Substitutions in a nanobody against a YbjN domain-containing protein

The target is a YbjN domain-containing protein from an Anaerolineae bacterium; the sequence shown may be one domain of it.

Target sequence: MSNIQSMLTYFLERYDVQYEAKDFGILIPFAGEEAYDDYIIIIQLEEPWLRFYIPAIAPRPDATRCLQLMQVQDRLRGARLIVDNSGIGLVYELYVKAGLAYEQFEAALDTLTGTVSLLLPYLFSPAAQVIGAEYVG

Starting nanobody, numbered sequentially along the chain: QVQLAETGGGLVQPGGARTLSCAASESISRFLGVGWYRQAPGKPRELVAEIYSNGYTLYGDSLKGRFTISRDNAANTVNLQMNNLAPEDTALYYCNALLSDGGRYYSYWGQGTQVTVSS

Computed backbone of the complex, before any changes:
Amino acid sequence: MSNIQSMLTYFLERYDVQYEAKDFGILIPFAGEEAYDDYIIIIQLEEPWLRFYIPAIAPRPDATRCLQLMQVQDRLRGARLIVDNSGIGLVYELYVKAGLAYEQFEAALDTLTGTVSLLLPYLFSPAAQVIGAEYVG
Amino acid sequence: QVQLAETGGGLVQPGGARTLSCAASESISRFLGVGWYRQAPGKPRELVAEIYSNGYTLYGDSLKGRFTISRDNAANTVNLQMNNLAPEDTALYYCNALLSDGGRYYSYWGQGTQVTVSS
């Protein structure tokens, strides 16, 4: 177990974060709210990067929707939207060659979950065409 | 208490195919994730495939694209289609489901179904 993997496990246990250790990494389930479903965060160590990934937060977009998503990227802090075969996902990556502090781990989770809370209602709404503007639902 | 029941195991010839089914005592739409795991004698249990409520799927590294996991909402099952089976696929196959209870998530396991690929 690498030093980073040991620190990650320590933070999860110390702060009572529910998780499952998988072959592919760490899986953290998160409860949704009224506007969106439960989701998972997958954490994978690909040294020197620690990758936090929320797969498939919204269905796979068409080309027009992809352009809109590229315009949204500039408004995000730390997290980024991706499109893959599973749909639209969110990624947050930490460079951990110098180690992993709890504040970095906490910020990654807070940023991802905050971004989900902000974006998911708009991404699933049939009328949601503008992010960061008036809610349309 | 969630109950999971695996079916579809048995003896299979090399190169053969088989579909495993996991039936649940609750609607599978309530599960955040449902997965198939396997354990060969003397080896640790390993991931075969998982499918999550949002449709995302994960597969174990050793499967080389031979296995497919899917949901069947009408039958209320999660199915594992296994193709081109080999003796190394011989194992006890378990269904696992992840479900919220009291604000926390819990894993539930089935009893397992044996798949034996003859040498």

Every structure and every effect described here was computed from modelled interfaces; nothing was measured by experiment.

1. Three substitutions were made together in the starting design: leucine 32 to tyrosine in CDR1, glutamate 50 to asparagine in CDR2 and tyrosine 105 to leucine in CDR3. Following them, the target was predicted to be bound far worse than by the running best, which remained the starting design. In that design, Leu32 lay against target residues Pro29, Asp38, Tyr39 and Ile40. Glu50 formed a salt bridge with target Lys22, and Tyr105 reached Pro29, Phe30 and Asp38 while its backbone hydrogen-bonded to Gln18. The variant's placement on the target was too uncertain for its new contacts to be read. Asparagine carries no charge to pair with Lys22, which may have contributed, but the three effects cannot be separated.

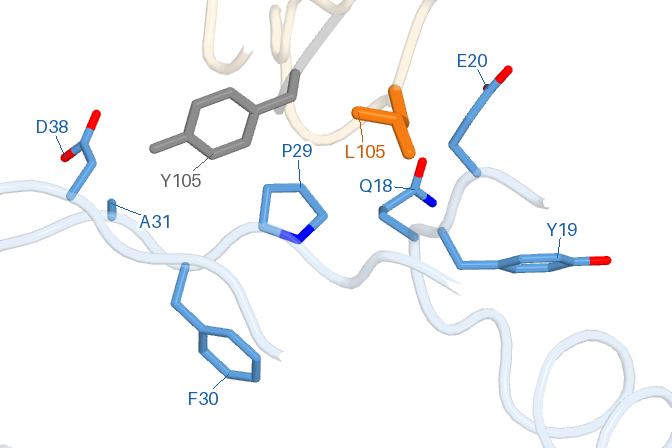
Tyrosine 105 to leucine near target residues Gln18, Pro29, Phe30 and Asp38, with the old side chain in gray, the new one in orange and the target's residues in blue. These views use one predicted model apiece and draw its polar contacts as dashes; some don't hold up in repeat predictions, and the text doesn't count them.

2. Serine 107, in CDR3, was changed to phenylalanine. Scoring of this substitution against the target placed it about level with the running best in the predictions, and the starting design was kept. Ser107 had made only slight contact with target Glu20. The larger Phe107 rested on Tyr19, Glu20 and Leu27 of the target, and the binder's Asn96 gained a hydrogen bond to Lys22. An aromatic ring offers far more surface than a serine, so the extra contact is unsurprising; why it brought no predicted gain is not clear from the contacts.

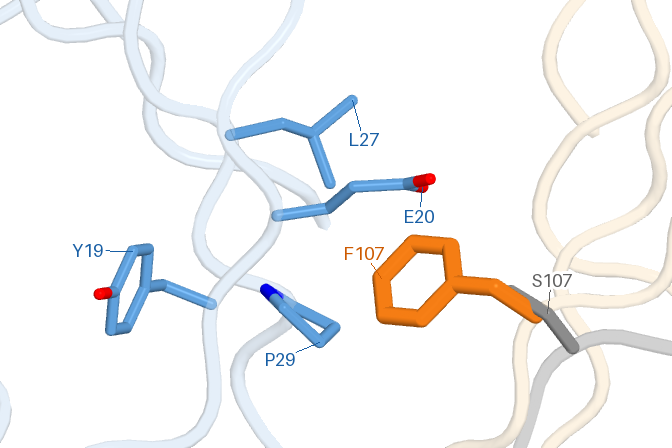
Serine 107 to phenylalanine, with target residues Tyr19, Glu20, Leu27 and Pro29.

3. Tyrosine 52, in CDR2, was changed to histidine. In this variant, the binder's hold on the target was predicted to be far weaker, so the starting design stayed in place. Tyr52 had packed against Leu27 and Ile40, two nonpolar side chains on the target. No dependable arrangement was modelled for His52, so its own contacts are unknown. Histidine is smaller and more polar than tyrosine, and on this background it probably covered that greasy patch less well.

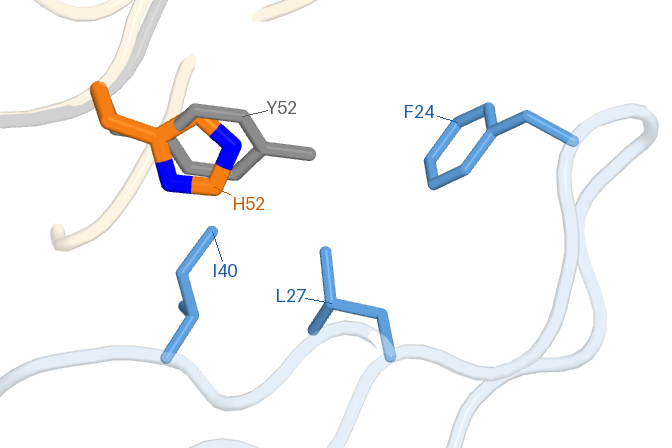
Tyrosine 52 to histidine, laid onto the earlier design's pose, near target residues Phe24, Leu27 and Ile40.

4. Three CDR substitutions were combined in the starting design: tyrosine 52 to histidine, tyrosine 105 to glycine and serine 107 to phenylalanine. The comment attached to this set was that it seemed to help binding, by prediction, and the variant became the running best. His52 kept contact with Ile40 but not Leu27. Gly105 gave up the tyrosine's contacts with Pro29, Phe30 and Asp38, yet its backbone still hydrogen-bonded to Gln18. Phe107 packed on Glu20, and Asn96 gained a hydrogen bond to the same residue. Elsewhere, the salt bridge between the binder's Arg104 and target Asp16 disappeared. Histidine 52 had done badly alone and phenylalanine 107 had been neutral, so the gain probably needed glycine 105, either by itself or in combination. That substitution had not been tested alone.

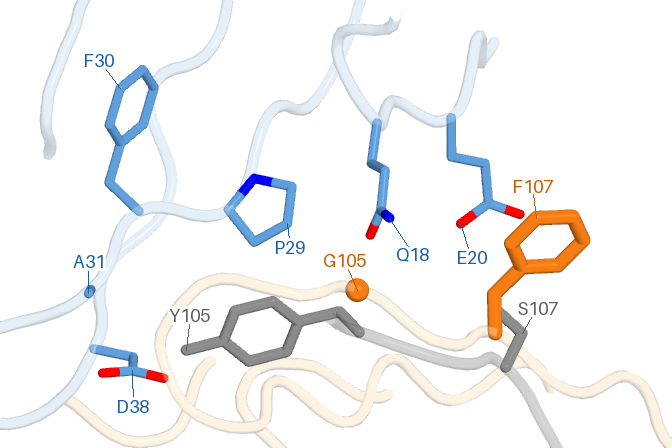
Tyrosine 105 to glycine and serine 107 to phenylalanine, with target residues Gln18, Glu20, Pro29, Phe30 and Asp38.

5. Leucine 32 to tryptophan, tyrosine 56 to tryptophan and phenylalanine 107 to tyrosine were introduced together, in CDR1, CDR2 and CDR3 respectively. This triple mutation was predicted to compromise affinity for the target severely, and none of it was carried forward. In the running best, Leu32 touched Pro29, Asp38, Tyr39 and Ile40; Tyr56 sat against Pro55 and Ser86; and Phe107 packed on Glu20. The model of the variant was not reliable enough to show what replaced these contacts. Two of the changes added considerable bulk, which may have been hard to fit, but no single substitution can be blamed.

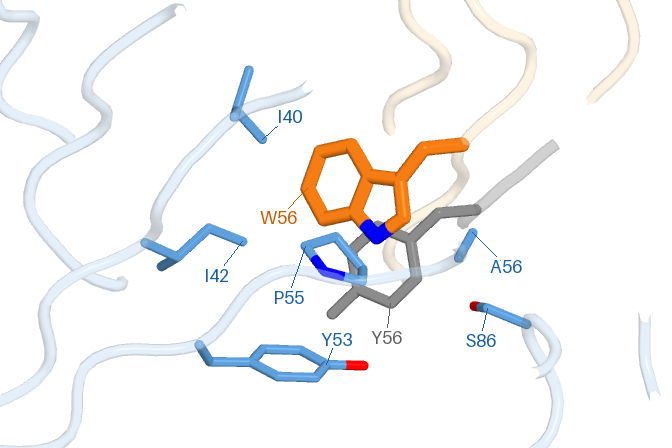
Tyrosine 56 to tryptophan, near target residues Ile42, Pro55, Ala56 and Ser86.

6. Serine 100, in CDR3, was changed to lysine. So here's the deal with this variant: it was predicted to bind the target worse, though not drastically so, and the running best was unchanged. Ser100 had hydrogen-bonded to target Asp38. Lys100 spread over Pro29, Phe30, Ala31 and Asp38, but no hydrogen bond or salt bridge to Asp38 was modelled. The backbone hydrogen bonds from Gly102 and Gly103 to Asp38 were lost as well, along with Leu32's contact with Tyr39. The long side chain may have disturbed the loop, trading specific polar contacts for broader, looser ones.

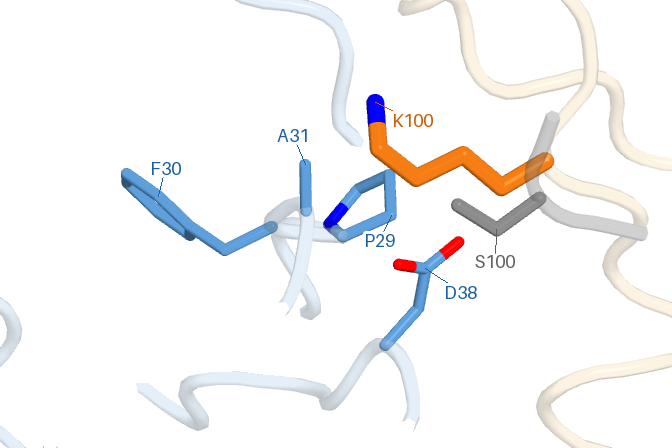
Serine 100 to lysine, with target residues Pro29, Phe30, Ala31 and Asp38.

7. Glycine 105, in CDR3, was changed to alanine. Following this substitution, the target was predicted to be bound far worse than by the running best, which was retained. Gly105 had contributed a backbone hydrogen bond to target Gln18. Whether Ala105 could keep it is unknown, because the variant had no trustworthy placement. Alanine adds just one methyl group, but it also restricts the backbone more than glycine does, so the loop may have depended on glycine's freedom here.

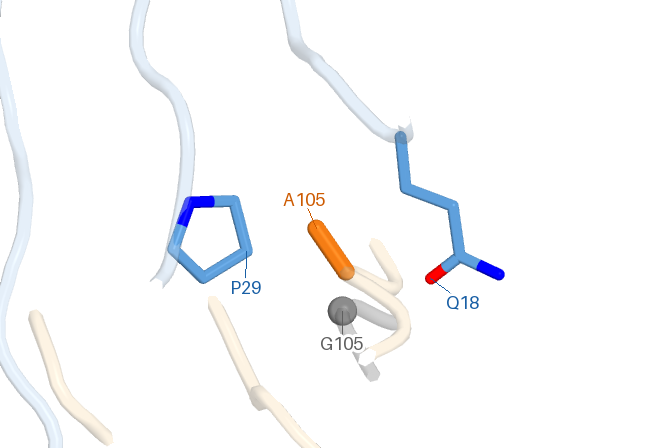
Glycine 105 to alanine, laid onto the earlier design's pose, near target residues Gln18 and Pro29.

8. Glutamate 50, in CDR2, was changed to lysine. Scoring of this substitution against the target placed it far below the running best in the predictions, and it was dropped. Glu50 had formed a salt bridge with target Lys22 and packed on Phe24. The model gave no clear picture of Lys50's contacts. The likely problem is charge: a positive side chain replaced a negative one facing a positive target residue, turning attraction into repulsion.

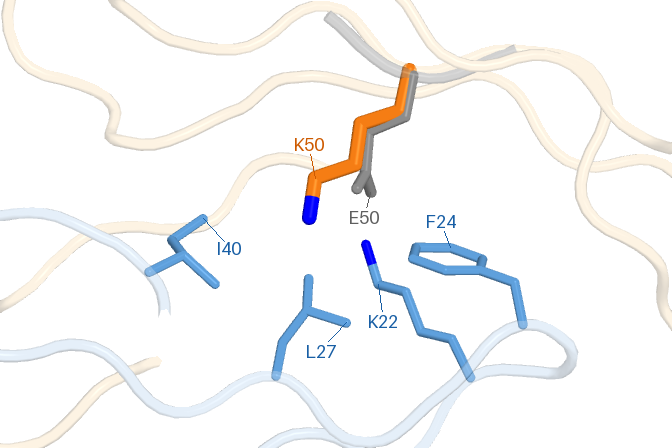
Glutamate 50 to lysine, laid onto the earlier design's pose, near target residues Lys22 and Phe24.

9. Glycine 105 was changed again, this time to arginine. In this variant, the binder's hold on the target was predicted to be much weaker, and glycine was kept. The contact at stake was once more the backbone hydrogen bond to target Gln18, and the new interface could not be resolved with confidence. Arginine is large and charged, but the alanine result suggests that charge need not be the cause. On this background, any side chain at position 105 may be poorly accommodated.

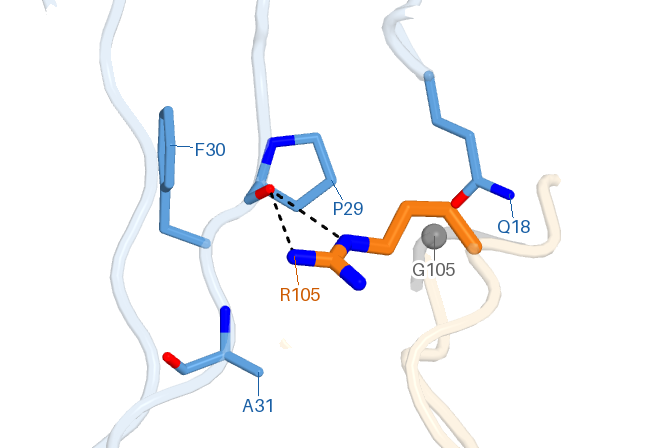
Glycine 105 to arginine, with target residues Gln18, Pro29, Phe30 and Ala31.

10. Leucine 32, in CDR1, was changed to phenylalanine. The comment attached to this single substitution was that it seemed to hurt binding badly, by prediction, and the running best kept its leucine. Leu32 had packed on target residues Pro29, Asp38, Tyr39 and Ile40. Phe32 remained nonpolar, but its contacts could not be established from the model. Loss of greasy character therefore cannot be the explanation; the broader, flat ring may simply have fitted the space less well than the compact leucine.

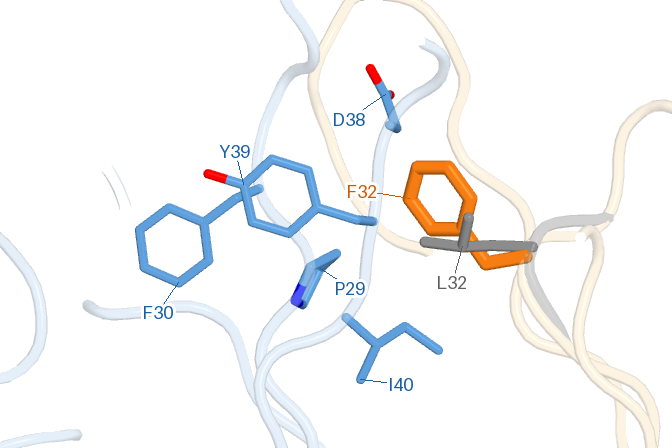
Leucine 32 to phenylalanine, laid onto the earlier design's pose, near target residues Pro29, Asp38, Tyr39 and Ile40.

11. Serine 100, in CDR3, was changed to alanine. The mutation was predicted to compromise affinity for the target greatly, and serine was retained. Ser100 had both hydrogen-bonded to and packed against target Asp38. Ala100's position relative to the target was left unsettled by the model. Alanine is close to serine in size but has no hydroxyl group, so the missing hydrogen bond is the plausible cause.

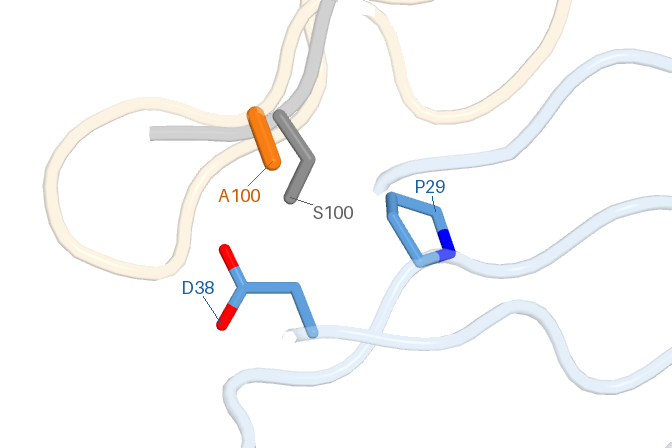
Serine 100 to alanine, with target residues Pro29 and Asp38.

12. Threonine 57, in CDR2, was changed to valine. So here's the deal with this variant: it was predicted to bind the target better, and it became the running best. Thr57 had made only marginal contact with target Ser86, and Val57 did the same. The substitution exchanged a hydroxyl for a methyl group at nearly constant size. The contacts do not explain the improvement; any benefit may have come from within the binder itself.

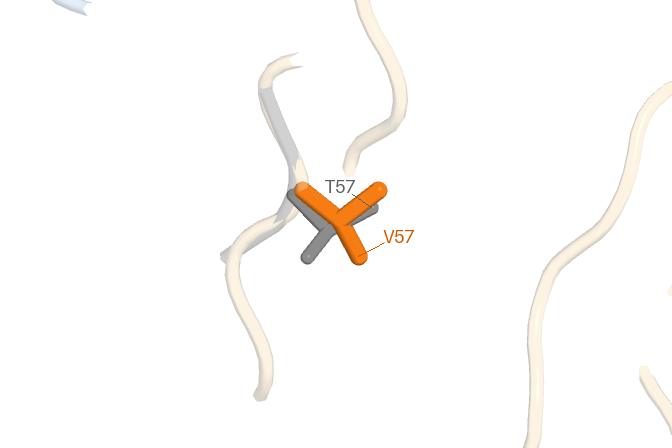
Threonine 57 to valine, with no target residue close enough to be drawn.

13. Histidine 52 to tyrosine and asparagine 54 to valine, both in CDR2, were combined with leucine 98 to methionine in CDR3. Following these substitutions, the target was predicted to be bound far worse than by the running best, which stood. Tyr52 regained contact with target Leu27 while keeping Ile40, and Met98 also added Leu27 to the Pro29 and Ile40 contacts of Leu98. Val54, however, kept only its packing on Ala56. Asn54's side chain had hydrogen-bonded to the backbone of Pro55 and Ala56, which valine's side chain cannot do. That loss is a reasonable suspect, but the three changes were not tested separately.

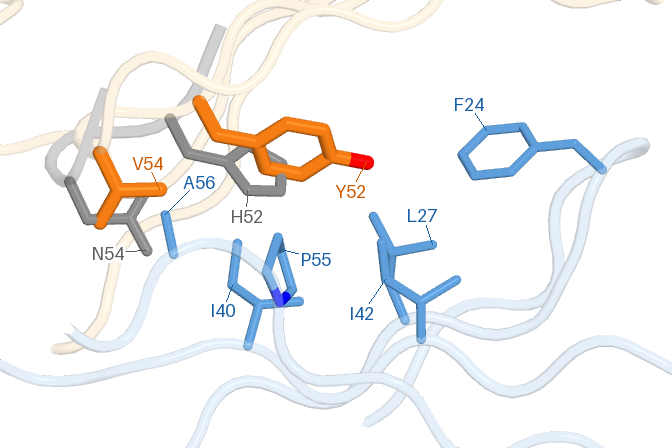
Histidine 52 to tyrosine and asparagine 54 to valine, with target residues Leu27, Ile40, Pro55 and Ala56.

14. Glycine 103, in CDR3, was changed to asparagine. Scoring of this substitution against the target placed it far below the running best in the predictions, and it was not adopted. Gly103's backbone had hydrogen-bonded to target Asp38, whereas Asn103 held no lasting contact with the target. The neighbouring Gly102 lost its own backbone hydrogen bond to Asp38, and a new contact between Phe107 and Pro29 did not make up the difference. Adding a side chain may have shifted the loop away from Asp38.

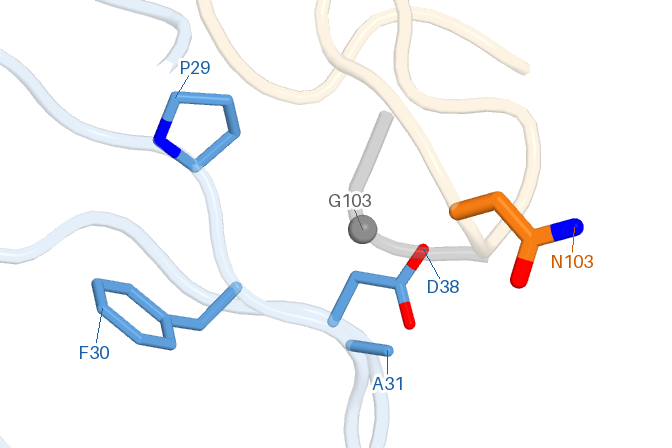
Glycine 103 to asparagine, with target residues Pro29, Phe30, Ala31 and Asp38.

15. Leucine 98, in CDR3, was changed to isoleucine. In this variant, the binder's hold on the target was predicted to be stronger, and it became the running best. Ile98 packed on Pro29 and Ile40, just as Leu98 had. Around it, Tyr37 gained contact with Phe24 and Phe107 with Pro29, while Leu32 lost Tyr39, Glu50 lost Phe24 and Gly102 lost its backbone hydrogen bond to Asp38. Isoleucine is as nonpolar as leucine but branched differently, so a subtle improvement in fit is possible. The mixed contact changes do not settle the matter.

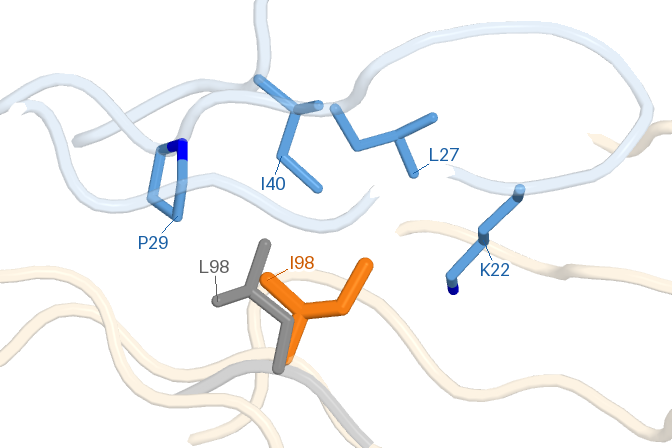
Leucine 98 to isoleucine, with target residues Lys22, Leu27, Pro29 and Ile40.

16. Leucine 32, in CDR1, was changed to lysine. The comment attached to this substitution was that it seemed to hurt binding, by prediction, though less severely than phenylalanine had at this position. The running best was unchanged. Leu32 had packed on Pro29, Asp38 and Ile40; Lys32 kept the last two and formed a salt bridge with Asp38, but lost Pro29. Asn96 also lost its hydrogen bond to Glu20, and Ser100 lost its contacts with Asp38. The new charge pair apparently did not repay the loss of nonpolar and neighbouring polar contacts.

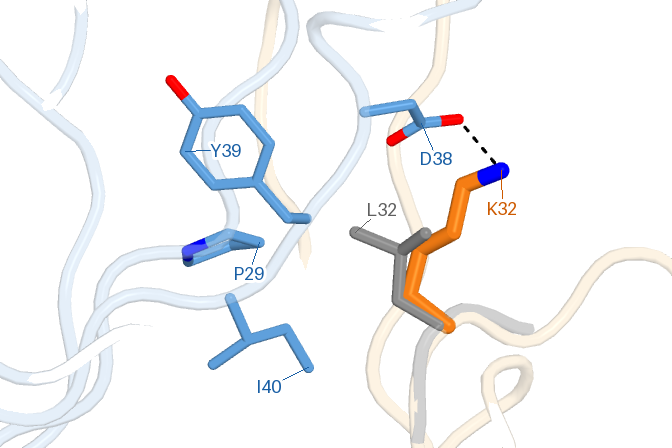
Leucine 32 to lysine, with target residues Pro29, Asp38 and Ile40.

17. Phenylalanine 107, in CDR3, was changed to arginine. The mutation was predicted to compromise affinity for the target strongly, and phenylalanine stayed. Phe107 had by now settled against four target residues: Gln18, Tyr19, Glu20 and Pro29. The model could not place Arg107 convincingly. Arginine might have paired with the negative Glu20, but it lacks the nonpolar ring that covered this mixed surface, and that loss probably mattered more.

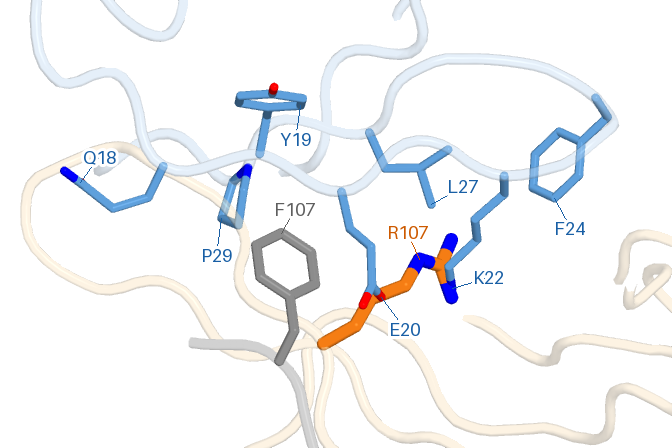
Phenylalanine 107 to arginine, laid onto the earlier design's pose, near target residues Gln18, Tyr19, Glu20 and Pro29.

18. Leucine 32 to phenylalanine was tried again, now with valine 57 and isoleucine 98 present. So here's the deal with this variant: it was predicted to bind the target far worse, and leucine was kept. Leu32 had been touching Pro29, Asp38 and Ile40, and Phe32's contacts were again too uncertain to describe. The two changes made since the first attempt had not created a welcome for the ring, which fits the idea that its shape is unsuitable here.

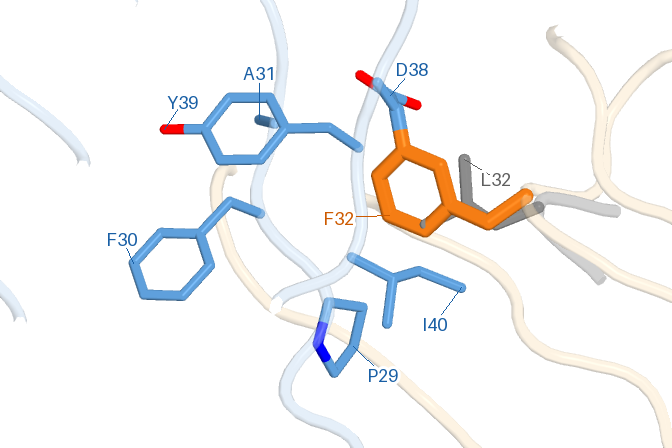
Leucine 32 to phenylalanine, with target residues Pro29, Asp38, Tyr39 and Ile40.

The best design overall was the isoleucine 98 variant, predicted to bind far better than the starting nanobody. It carried histidine 52, valine 57, isoleucine 98, glycine 105 and phenylalanine 107.

Final sequence: QVQLAETGGGLVQPGGARTLSCAASESISRFLGVGWYRQAPGKPRELVAEIHSNGYVLYGDSLKGRFTISRDNAANTVNLQMNNLAPEDTALYYCNAILSDGGRGYFYWGQGTQVTVSS

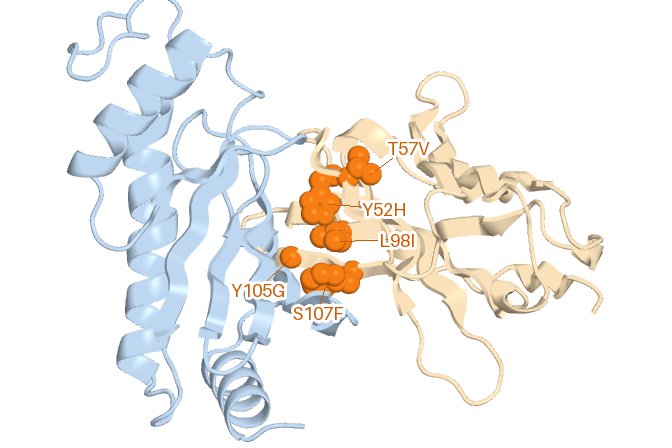
The whole final complex, with the target in pale blue, the binder in pale orange and the side chains that differ from the start shown as orange spheres.

What this target wants from a binder, as far as the predictions go, is a compact nonpolar core surrounded by well-placed polar contacts. At the core, they favor leucine at position 32 and isoleucine at 98, against Pro29 and Ile40 of the target. Phenylalanine and lysine at 32 both fared worse alone, and tyrosine and tryptophan appeared there only in failed combinations. Around the core, they favor a negative side chain at 50 to meet Lys22, and serine at 100 to hydrogen-bond with Asp38. Lysine at 50 is best avoided, as are alanine and lysine at 100. Asparagine at 54 is worth keeping for its hydrogen bonds to the backbone of Pro55 and Ala56, although its replacement was tested only alongside other changes.

In CDR3, the predictions favor glycine at 103 and, on the improved background, at 105, where even alanine was costly. Phenylalanine suits 107, covering Gln18, Tyr19, Glu20 and Pro29; arginine does not. Position 52 depends on its surroundings: histidine failed alone but belonged to a successful combination. Valine at 57 is favored without a contact to explain it. Leu47, Leu58 and Trp109 also touch the target in the final model, but they were never varied, so their importance remains an open question.